Reworking an antibody Fv against a DUF3293 domain-containing protein

The target is a DUF3293 domain-containing protein from Burkholderiales, and the binder is an antibody Fv, a heavy-chain and a light-chain variable domain. The structures and the outcomes below are all computed; nothing here has been measured in a laboratory.

Target sequence: MNVLPPALLRAYEETEYHVGGDTPLVLRIGQHSAALKALHQRYAVACSAVLTAANPHSQLHDPASNALRQRGLAHDIAALGLPCVDARGQHPANGWPAEASFWVPGIDIQMARQLGMRWEQNAFVFCGADAVARLVLPGCGKPGSKA

Starting design, heavy chain then light chain: VH: QVQLVQSGAEVKKPGSSVKVSCKASGYTFTIFSMHWVRQAPGQGLEWIGYIYPNIGIIEYNQKFKDKATITADESTNTAYMELSSLRSEDTAVYYCARNEFFRFYWGQGTLVTVSS VL: DIQMTQSPSTLSASVGDRVTITCSASSSVWSFHWYQQKPGKAPKLLIYTASNLQSGVPARFSGSGSGTEFTLTISSLQPDDFATYYCHQVNPSLYTFGQGTKVEVK

Predicted structure:
């Protein structure tokens, strides 16, 4: 049962996802992003995700622990030969520290779900061909393990 | 299509160091991982490590952690690998390779020869 | 460490032979690739993601397999195909090459 408390789910849905690199943009859950569509076209990809390994199970960890986890996630992304762009999740109001993240163009939803489960994340952001950022709960719908 | 051009062959004495360069052309350099792989004479391929220049993450094969230093210069689209305290067993061809959507695209290789 | 077994290590063959090279991993992989290397040259990608032929690679090359077992086949060996072949297996957190298979003139 991968049910998130309603307050936690709302916090994720309210979070701003800042994608860095040479063409910075902000993603918001449920909203179309013309800037994201342009980035998908630039990299010739149909989809992307914003992933983190920080703060597993939505529980705060110290910065050194989170940095080590992020290095592990970057290593996984590198192994897949995927691009990796600096990103962060930032809630505008609730005082949660910004979470270091990666924007990963070209990753499909099944692999993104596997990485989310591997790094014990309650949620990640997935962007399909419609360039709408959507919250995905990796434990819902029996991901990865049946692949 | 990415092309990777490496610096020329080097002949070095034991105990010295060498810095091999790998210049990428065309595509955005900083968001893909750049790998270093060596091949000693008559031997197979050994992965040394990689850098993601955009996020500043560098990882090494443990075997090479005290031998190799990987860096990048984003302004020139160039990755570097410095080998320190060279010994004769460090004689090898050193390749850079860009890992792009499950595919390694290789530089031409740089022969480093360590001899007295 | 992941264990990778590439066989055979050396294969003697004649032009026209069907050549089969296998590679196995101790656990399931996320992606799998085949490279060709000729003396004095960088490795060249032949097959990516197990079975997809890279642009410019002759159709006599094919790849198959999934999970932990993979095969490279050359249907009719040509003079240009005498080379060393490497598998490259990727699973989470690991970048490993097989030890190579040298295909040489019988």
């Amino acid at each position: 049962m991968n049910v998130l408390p309603p307050a936690l789910l709302r916090a994720y849905e309210e979070t701003e996802y800042h994608v860095g690199g040479d063409t910075p943009l902000v993603l918001r859950i449920g909203q179309h992003s013309a800037a994201l569509k342009a980035l998908h076209q630039r990299y010739a990809v149909a989809c992307s995700a914003v992933l983190t390994a920080a703060n597993p199970h939505s529980q705060l960890h110290d910065p050194a622990s989170n940095a080590l986890r992020q290095r592990g996630l970057a290593h996984d992304i590198a192994a897949l030969g995927l691009p990796c762009v600096d990103a962060r999740g930032q809630h505008p109001a609730n005082g949660w520290p910004a979470e270091a993240s990666f924007w990963v163009p070209g990753i499909d939803i099944q692999m993104a779900r596997q990485l989310g489960m591997r790094w014990e994340q309650n949620a990640f952001v997935f962007c399909g061909a419609d360039a709408v950022a959507r919250l995905v709960l990796p434990g819902c719908g029996k991901p990865g393990s049946k692949a | 299509q990415v092309q990777l051009v490496q610096s020329g062959a080097e002949v070095k004495k034991p105990g010295s160091s060498v810095k091999v360069s790998c210049k990428a052309s065309g595509y955005t350099f900083t968001i893909f991982s750049m790998h270093w792989v060596r091949q000693a004479p008559g031997q197979g391929l050994e992965w040394i490590g990689y850098i993601y220049p955009n996020i500043g993450i560098i990882e090494y094969n443990q075997k090479f952690k005290d031998k190799a230093t990987i860096t990048a210069d984003e302004s020139t689209n160039t990755a570097y690998m410095e080998l320190s305290s060279l010994r004769s067993e460090d004689t090898a061809v050193y390749y850079c390779a860009r890992n792009e959507f499950f595919r390694f695209y290789w530089g031409q290789g740089t022969l480093v020869t360590v001899s007295s | 460490d992941i264990q990778m077994t590439q066989s055979p290590s050396t294969l003697s063959a004649s032009v026209g032979d069907r050549v089969t090279i296998t590679c196995s991993a101790s656990s399931s992989v996320w992606s799998f690739h085949w490279y060709q290397q000729k003396p004095g040259k960088a490795p060249k990608l032949l097959i990516y993601t197990a079975s997809n032929l890279q642009s410019g690679v002759p159709a006599r090359f094919s790849g198959s397999g999934s999970g932990t077992e993979f095969t490279l086949t050359i249907s009719s060996l040509q003079p240009d195909d005498f080379a060393t072949y490497y598998c490259h297996q990727v699973n989470p957190s690991l970048y490993t090459f097989g030890q190579g298979t040298k295909v040489e003139v019988k």

Residues are numbered sequentially along each chain. In the modelled complex, the binder covers a target helix running through Ala74 and Leu80, the loop that follows it (Gly81 to Cys84), and nearby strand residues such as Asp86 and Phe102. Heavy-chain CDR-H1 lies near target Tyr43 and Pro83. CDR-H2 reaches across the helix and strands, with Tyr52 and Asn54 hydrogen bonding to target backbone and Glu59 forming a salt bridge with Arg71. In CDR-H3, Phe101 sits among Val45, Leu82, Pro83 and Gly106. The light chain covers the helix with Trp30, Pro92 and Tyr95. This is the first parent sequence. Each candidate is compared with the current parent sequence and replaces it only if predicted to bind better.

The first candidate carries two heavy-chain edits, Ile31 to Arg in CDR-H1 and Ile55 to Val in CDR-H2. Ile31 lies against target Tyr43, Pro83 and Val85 and shares a backbone-to-backbone hydrogen bond with Cys84; Ile55 touches Cys84, Asp86 and Phe102. The effect of this pair on binding is predicted to be strongly negative, and the parent sequence stays. The model finds no reliable placement for the edited binder, so there are no new contacts to read. Arg brings charge to a largely nonpolar spot, which may contribute, but the two edits are not separated.

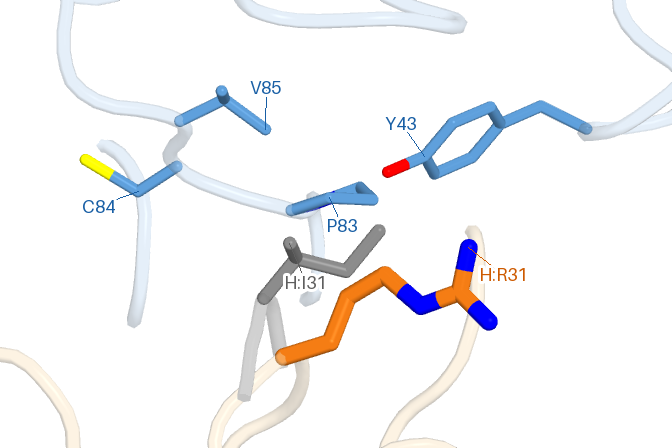
Heavy-chain Ile31 to Arg near target Tyr43, Pro83, Cys84 and Val85, with the old side chain gray, the new one orange and target residues blue. Dashes in these pictures mark polar contacts in a single prediction; the description keeps to bonds found in a majority of the models.

The next candidate combines heavy-chain Tyr52 to Leu and Asn54 to Glu with light-chain Ser93 to Ala and Tyr95 to Met. Tyr52 hydrogen bonds to the backbone of Ala78 and Leu82, Asn54 to that of Asp86, and Tyr95 to that of Ala78 and Ala79, while the backbone of Ser93 bonds to His75. The short version for this set: likely much worse binding, so none of it is kept. Leu52 still touches Cys84 and Met95 still touches Ala79, but all those hydrogen bonds are gone, and Glu54 and Ala93 make only marginal contact. A likely factor is that Leu and Met side chains cannot replace the hydrogen bonds of Tyr.

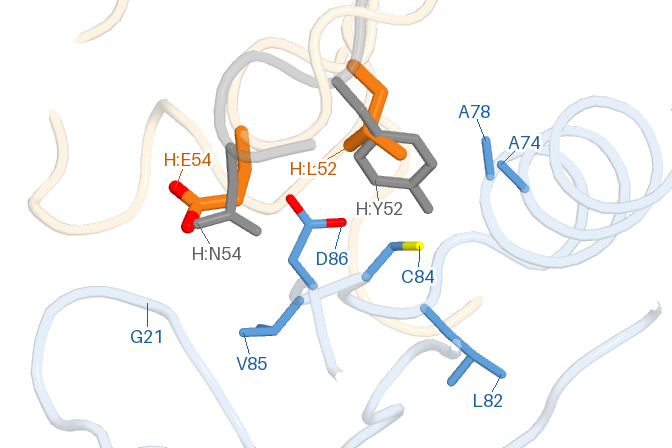
Heavy-chain Tyr52 to Leu and Asn54 to Glu, shown with target Gly21, Ala74, Ala78, Leu82, Cys84, Val85 and Asp86.

Four heavy-chain edits come next: Asn54 to Thr, Ile57 to Val, Glu59 to Ile, and Phe101 to His. In the parent sequence, Asn54 bonds to the backbone of Asp86, Ile57 lies on Ala74, Glu59 pairs with Arg71, and Phe101 fills the space by Val45, Leu82, Pro83 and Gly106 while its backbone bonds to that of Gly81. Against the target, this combination is predicted to be very unfavorable, and the parent sequence is unchanged. No dependable pose emerges. Ile59 cannot form a salt bridge with Arg71, a plausible part of the loss, though any of the four could matter.

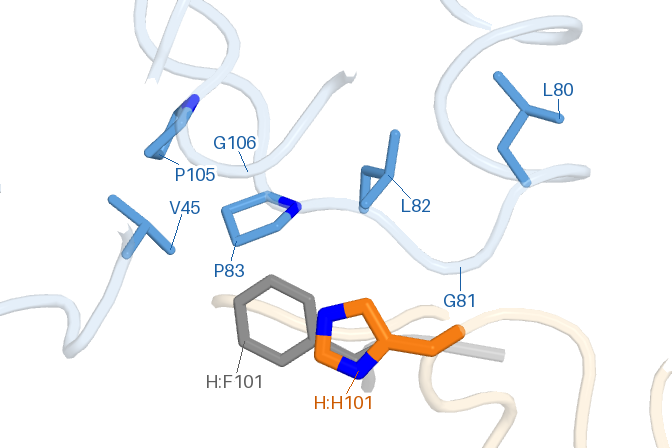
Heavy-chain Phe101 to His among target Val45, Leu80, Gly81, Leu82, Pro83, Pro105 and Gly106.

The following candidate pairs heavy-chain Ile57 to Val, in CDR-H2, with light-chain Leu94 to Val, in CDR-L3. Ile57 rests on target Ala74, and Leu94 only grazes His75. The effect of these edits on binding is predicted to be neutral, and neither is carried forward. Val57 keeps the Ala74 contact; Val94 has no steady contact, and heavy-chain Tyr27 drops away from Tyr43. The small change probably reflects how alike these side chains are: all are nonpolar, and Val is only slightly smaller.

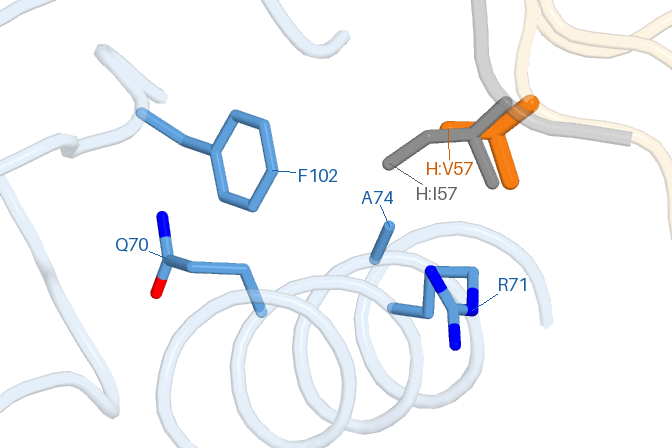
Heavy-chain Ile57 to Val beside target Gln70, Arg71, Ala74 and Phe102.

Another candidate joins heavy-chain Asn54 to Ile and Asn99 to Leu with light-chain Ser31 to Tyr and Pro92 to Tyr. Asn54 bonds to the backbone of Asp86; Asn99, in CDR-H3, bonds to that of Ala78 and touches Gly81. Ser31 has no steady target contact, and Pro92 lies against Arg118. The short version for these four edits: likely much worse binding, with the parent sequence retained. The binder has no trustworthy modelled placement. Ile and Leu side chains cannot hydrogen bond as Asn does, which may be one cause among several.

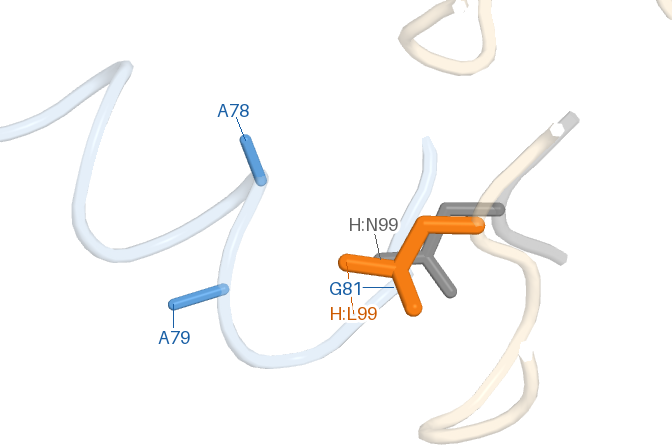
Heavy-chain Asn99 to Leu near target Ala78, Ala79 and Gly81.

Heavy-chain Ile31 to Tyr and Phe32 to Tyr are now tried with light-chain Trp30 to Phe and Ser93 to Gly. Ile31 contacts Tyr43, Pro83 and Val85 and bonds through its backbone to Cys84; Phe32 lies on Pro83. Trp30 covers Asp76, Leu80 and Leu115, and the backbone of Ser93 bonds to His75. Against the target, the set is predicted to be strongly unfavorable, and the parent sequence remains. With the pose lost, the contacts cannot say which edit is responsible. Phe30 is smaller than Trp, so reduced coverage of the helix is one possibility.

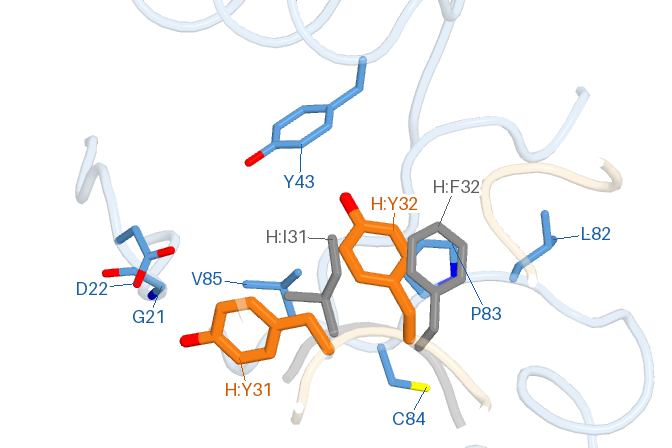
Heavy-chain Ile31 to Tyr and Phe32 to Tyr, with target Gly21, Asp22, Tyr43, Leu82, Pro83, Cys84 and Val85.

A smaller candidate has heavy-chain Phe32 to Leu and light-chain Trp30 to Tyr. Phe32 touches Pro83, and Trp30 spans Asp76, Leu80 and Leu115. The effect of this pair on binding is predicted to be strongly negative, so the parent sequence carries on. Again the model cannot place the binder with confidence. Leu32 lacks an aromatic ring and Tyr30 is smaller than Trp; either loss may contribute, but neither is isolated.

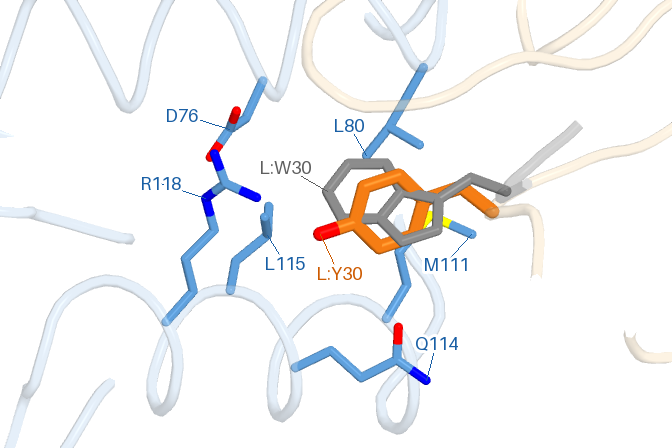
Light-chain Trp30 to Tyr by target Asp76, Leu80, Met111, Gln114, Leu115 and Arg118.

Both edits in the next candidate are in heavy-chain CDR-H1: Ile31 to Leu and Phe32 to Tyr. Ile31 contacts Tyr43, Pro83 and Val85 and holds the backbone bond to Cys84, beside Phe32 on Pro83. The short version for this pair: likely much worse binding, and neither edit is kept. No reliable contacts remain to explain why such modest changes cost so much. Tyr32 adds a polar group where Phe meets Pro83, which could hurt, but Leu31 changes at the same time.

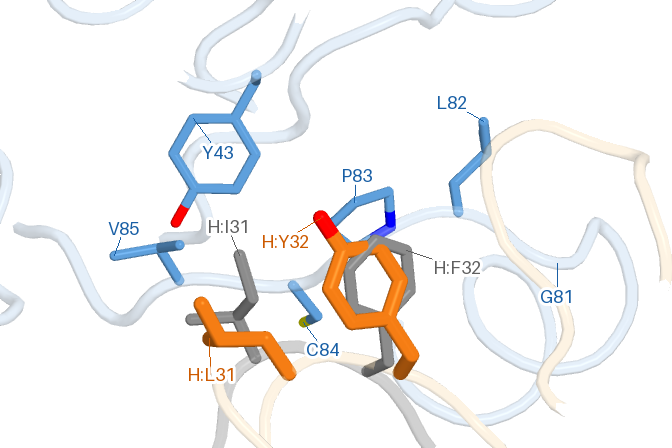
Heavy-chain Ile31 to Leu and Phe32 to Tyr near target Tyr43, Gly81, Leu82, Pro83, Cys84 and Val85.

Heavy-chain Ile31 to Arg returns, this time with Asn99 to His in CDR-H3. Ile31 has the contacts already described; Asn99 bonds to the backbone of Ala78 and touches Gly81. Against the target, the pair is predicted to be favorable, and both edits enter the parent sequence. His99 keeps the bond and adds contact with Ala79. Arg31 touches Tyr43 but sits near the like charge of Arg42 and loses the Cys84 bond. Elsewhere, Tyr52 swaps its bond to the backbone of Ala78 for one to that of Cys84, and Ile57 gains His75. The larger ring of His99 probably helps, though the gain belongs to the pair.

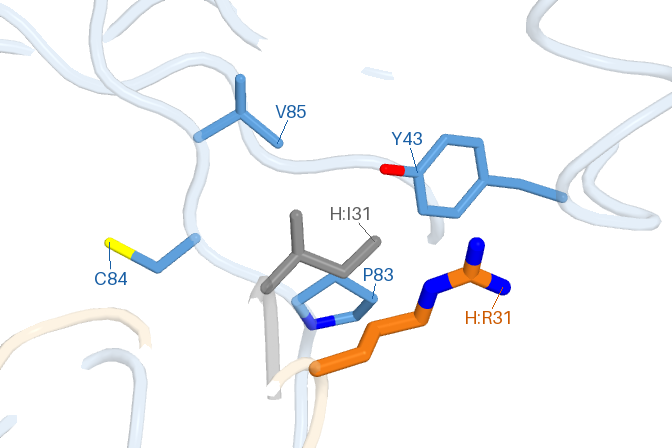
Heavy-chain Ile31 to Arg in its second appearance, with target Tyr43, Pro83, Cys84 and Val85.

On this new parent sequence, four heavy-chain edits are made: Ile57 to Val, His99 back to Asn, Phe101 to Leu, and Phe102 to Ile. Ile57 touches Ala74 and His75; His99 has the contacts just described. Phe101 lies on Val45, Leu82 and Pro83, Phe102 on Leu80 and Leu82, and their backbones bond to those of Gly81 and Leu80. The effect of this set on binding is predicted to be strongly negative, and all four are dropped. The pose is no longer reliable. Losing the aromatic ring at position 101 may matter, but the edits are not separated.

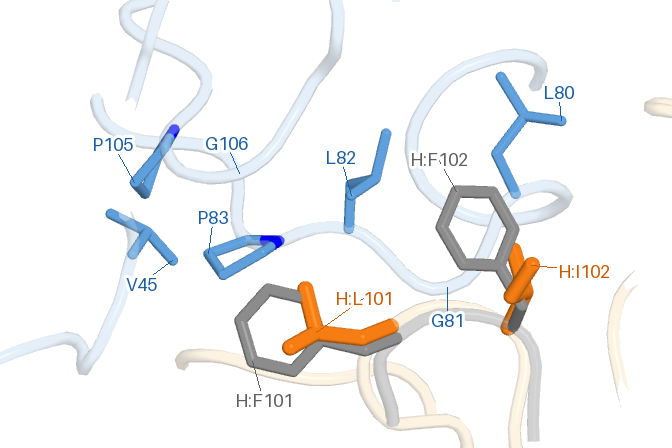
Heavy-chain Phe101 to Leu and Phe102 to Ile among target Val45, Leu80, Gly81, Leu82, Pro83, Pro105 and Gly106.

The next candidate changes heavy-chain Ser33 to Tyr and Tyr50 to Ile. Ser33 makes slight contact with Ala78, and Tyr50 lies against the same residue. The short version for the two edits: likely much worse binding, so the parent sequence holds. The model offers no firm placement. Tyr is far bulkier than Ser, and crowding at position 33 is a reasonable suspicion, although the loss of Tyr50 could also be to blame.

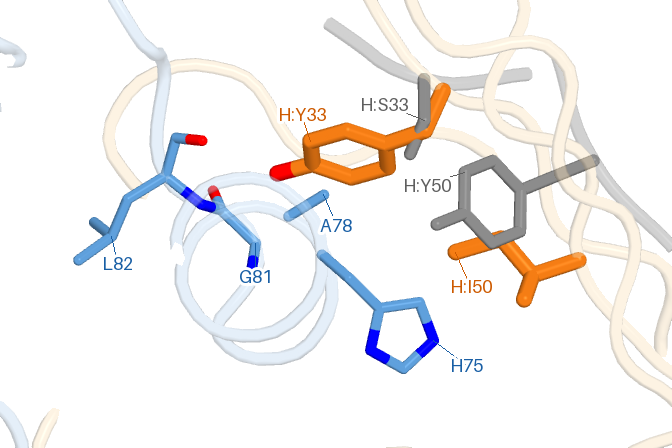
Heavy-chain Ser33 to Tyr and Tyr50 to Ile beside target His75, Ala78, Gly81 and Leu82.

Now heavy-chain Arg31 to Gly, Phe101 to Tyr and Phe102 to Met are combined with light-chain Ser93 to Gly. Arg31 touches Tyr43 near Arg42; Phe101 and Phe102 have the contacts given above, and Ser93 now has no steady one. Against the target, the combination is predicted to be favorable, and all four edits join the parent sequence, alongside His99. Gly31 regains the backbone bond to Cys84. Tyr101 keeps Leu82, Pro83 and the Gly81 bond, while Met102 keeps Leu80. Tyr50 gains a hydrogen bond to His75, and Tyr52 regains its bond to the backbone of Ala78. Removing the like charge near Arg42 may help, but no single edit can claim the gain.

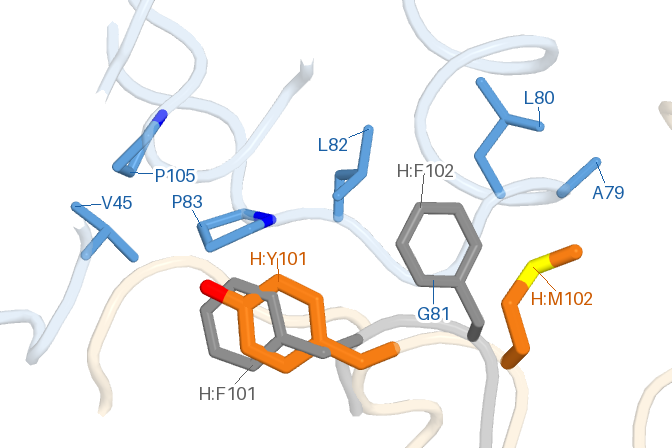
Heavy-chain Phe101 to Tyr and Phe102 to Met near target Val45, Ala79, Leu80, Gly81, Leu82, Pro83 and Pro105.

Four more heavy-chain edits follow: Tyr52 to Leu, Asn54 to Ser, Ile55 to Met, and Tyr101 to Arg. Tyr52 bonds to the backbone of Ala78 and Leu82, Asn54 now to that of Cys84. Ile55 touches Cys84, Asp86 and Phe102, and Tyr101 lies on Leu82 and Pro83. The effect of this set on binding is predicted to be negative, and the parent sequence stays. Ser54 keeps its bond and Glu59 regains the salt bridge with Arg71, but Leu52 loses both hydrogen bonds and Arg101 loses Leu82 and Pro83. Leu's inability to hydrogen bond through its side chain is a likely contributor.

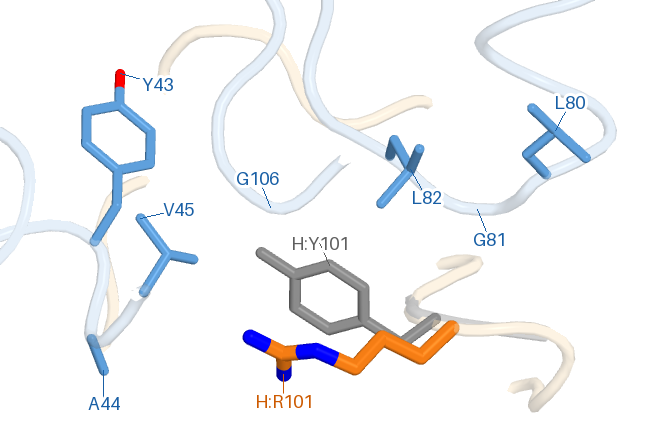
Heavy-chain Tyr101 to Arg with target Tyr43, Ala44, Val45, Leu80, Gly81, Leu82 and Gly106.

Heavy-chain Tyr52 to Trp and Glu100 to Ile are next joined by light-chain Trp30 to Ile and Tyr95 to Arg. Tyr52 has the two backbone bonds just noted, and Glu100 barely meets Gly81. Trp30 covers Asp76, Ala79, Leu80 and Arg118, and Tyr95 bonds to the backbone of Ala79. The short version for this group: likely much worse binding, and nothing is carried forward. No credible pose survives. Ile30 gives up the broad aromatic surface of Trp, a probable but unproven cause.

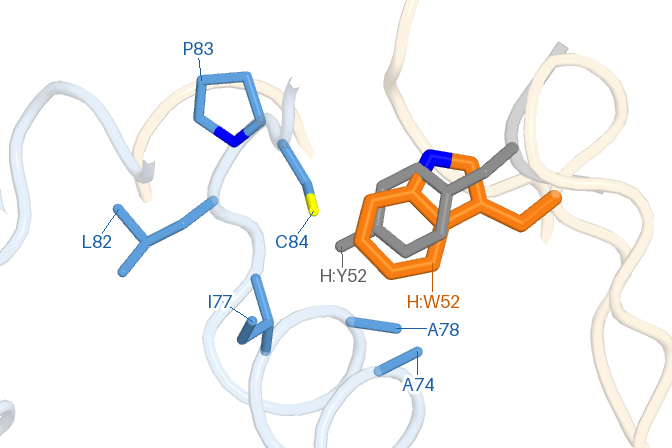
Heavy-chain Tyr52 to Trp near target Ala74, Ile77, Ala78, Leu82, Pro83 and Cys84.

A further candidate has heavy-chain Tyr52 to Ile, Ile55 to Lys and Met102 to Tyr, plus light-chain Pro92 to Trp. Tyr52 and Ile55 have the roles already given; Met102 lies on Leu80, and Pro92 on Asp76 and Ala79. Against the target, these edits are predicted to be very unfavorable, and the parent sequence is kept. The binder cannot be placed reliably. Ile52 cannot make Tyr's side-chain hydrogen bonds, which may explain part of the result.

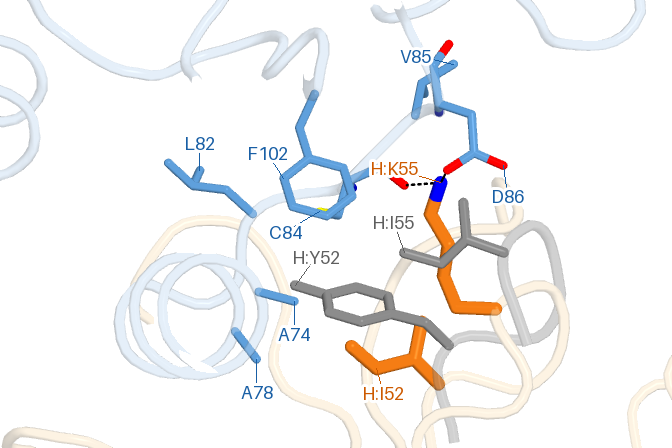
Heavy-chain Ile55 to Lys and Tyr52 to Ile, with target Ala74, Ala78, Leu82, Cys84, Val85, Asp86 and Phe102.

Finally, heavy-chain Gly31 to Arg is paired with Tyr101 to Arg. Gly31 holds the backbone bond to Cys84, and Tyr101 rests on Leu82 and Pro83 with its own backbone bond to Gly81. The effect of the pair on binding is predicted to be strongly negative, and both edits are rejected. Arg31 forms a salt bridge with Asp22 and contacts Tyr43, but loses the Cys84 bond and again sits near Arg42. Arg101 keeps only the backbone bond. Replacing Tyr101's ring with a charged chain probably costs more than the new salt bridge returns.

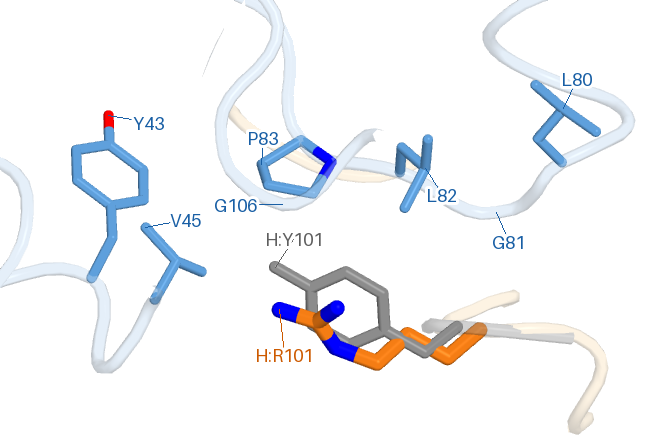
Heavy-chain Tyr101 to Arg beside target Tyr43, Val45, Leu80, Gly81, Leu82, Pro83 and Gly106.

The best design overall is the parent sequence with heavy-chain Gly31, His99, Tyr101 and Met102 and light-chain Gly93. It is predicted to bind far better than the starting design, and its modelled interface is confident.

Final design, heavy chain then light chain: VH: QVQLVQSGAEVKKPGSSVKVSCKASGYTFTGFSMHWVRQAPGQGLEWIGYIYPNIGIIEYNQKFKDKATITADESTNTAYMELSSLRSEDTAVYYCARHEYMRFYWGQGTLVTVSS VL: DIQMTQSPSTLSASVGDRVTITCSASSSVWSFHWYQQKPGKAPKLLIYTASNLQSGVPARFSGSGSGTEFTLTISSLQPDDFATYYCHQVNPGLYTFGQGTKVEVK

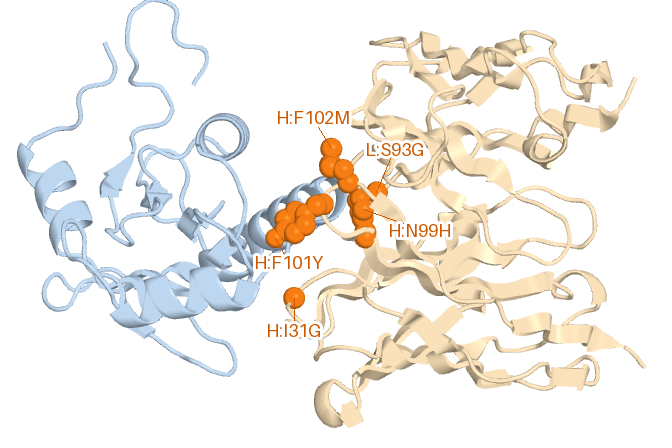
The whole final complex, with the target pale blue, the binder pale orange and the side chains that differ from the start as orange spheres.

What this target wants, as far as the predictions favor it, is a mostly nonpolar, aromatic surface with well-placed hydrogen bonds. At heavy-chain position 101 they favor Phe or Tyr against Leu82 and Pro83; His, Leu and Arg appear only in losing sets. Heavy-chain Tyr52 is best kept for its bonds to target backbone, since Leu, Ile and Trp all lose in company. Heavy-chain Phe32 and light-chain Trp30 also look worth preserving, because even aromatic replacements fall in losing sets. Position 99 favors a side chain that can hydrogen bond to the backbone of Ala78, with His preferred over Asn in the winning pair. At 102, Phe and Met are accepted against Leu80, while Ile and Tyr are in losing sets.

Position 31 seems to need little side chain: Gly keeps the backbone bond to Cys84, whereas Arg has a mixed record and sits near Arg42. Ile55 is safest left alone, as is Asn54, whose hydrogen bond alone does not guarantee success. Ile57 tolerates Val in the one neutral test. Light-chain Tyr95 and Pro92 are also best retained, while Gly93 is acceptable in the final setting. The main things to avoid are charge at position 101 and nonpolar replacements for Tyr52. Because every candidate combines edits, these remain leads to test one at a time, not settled rules.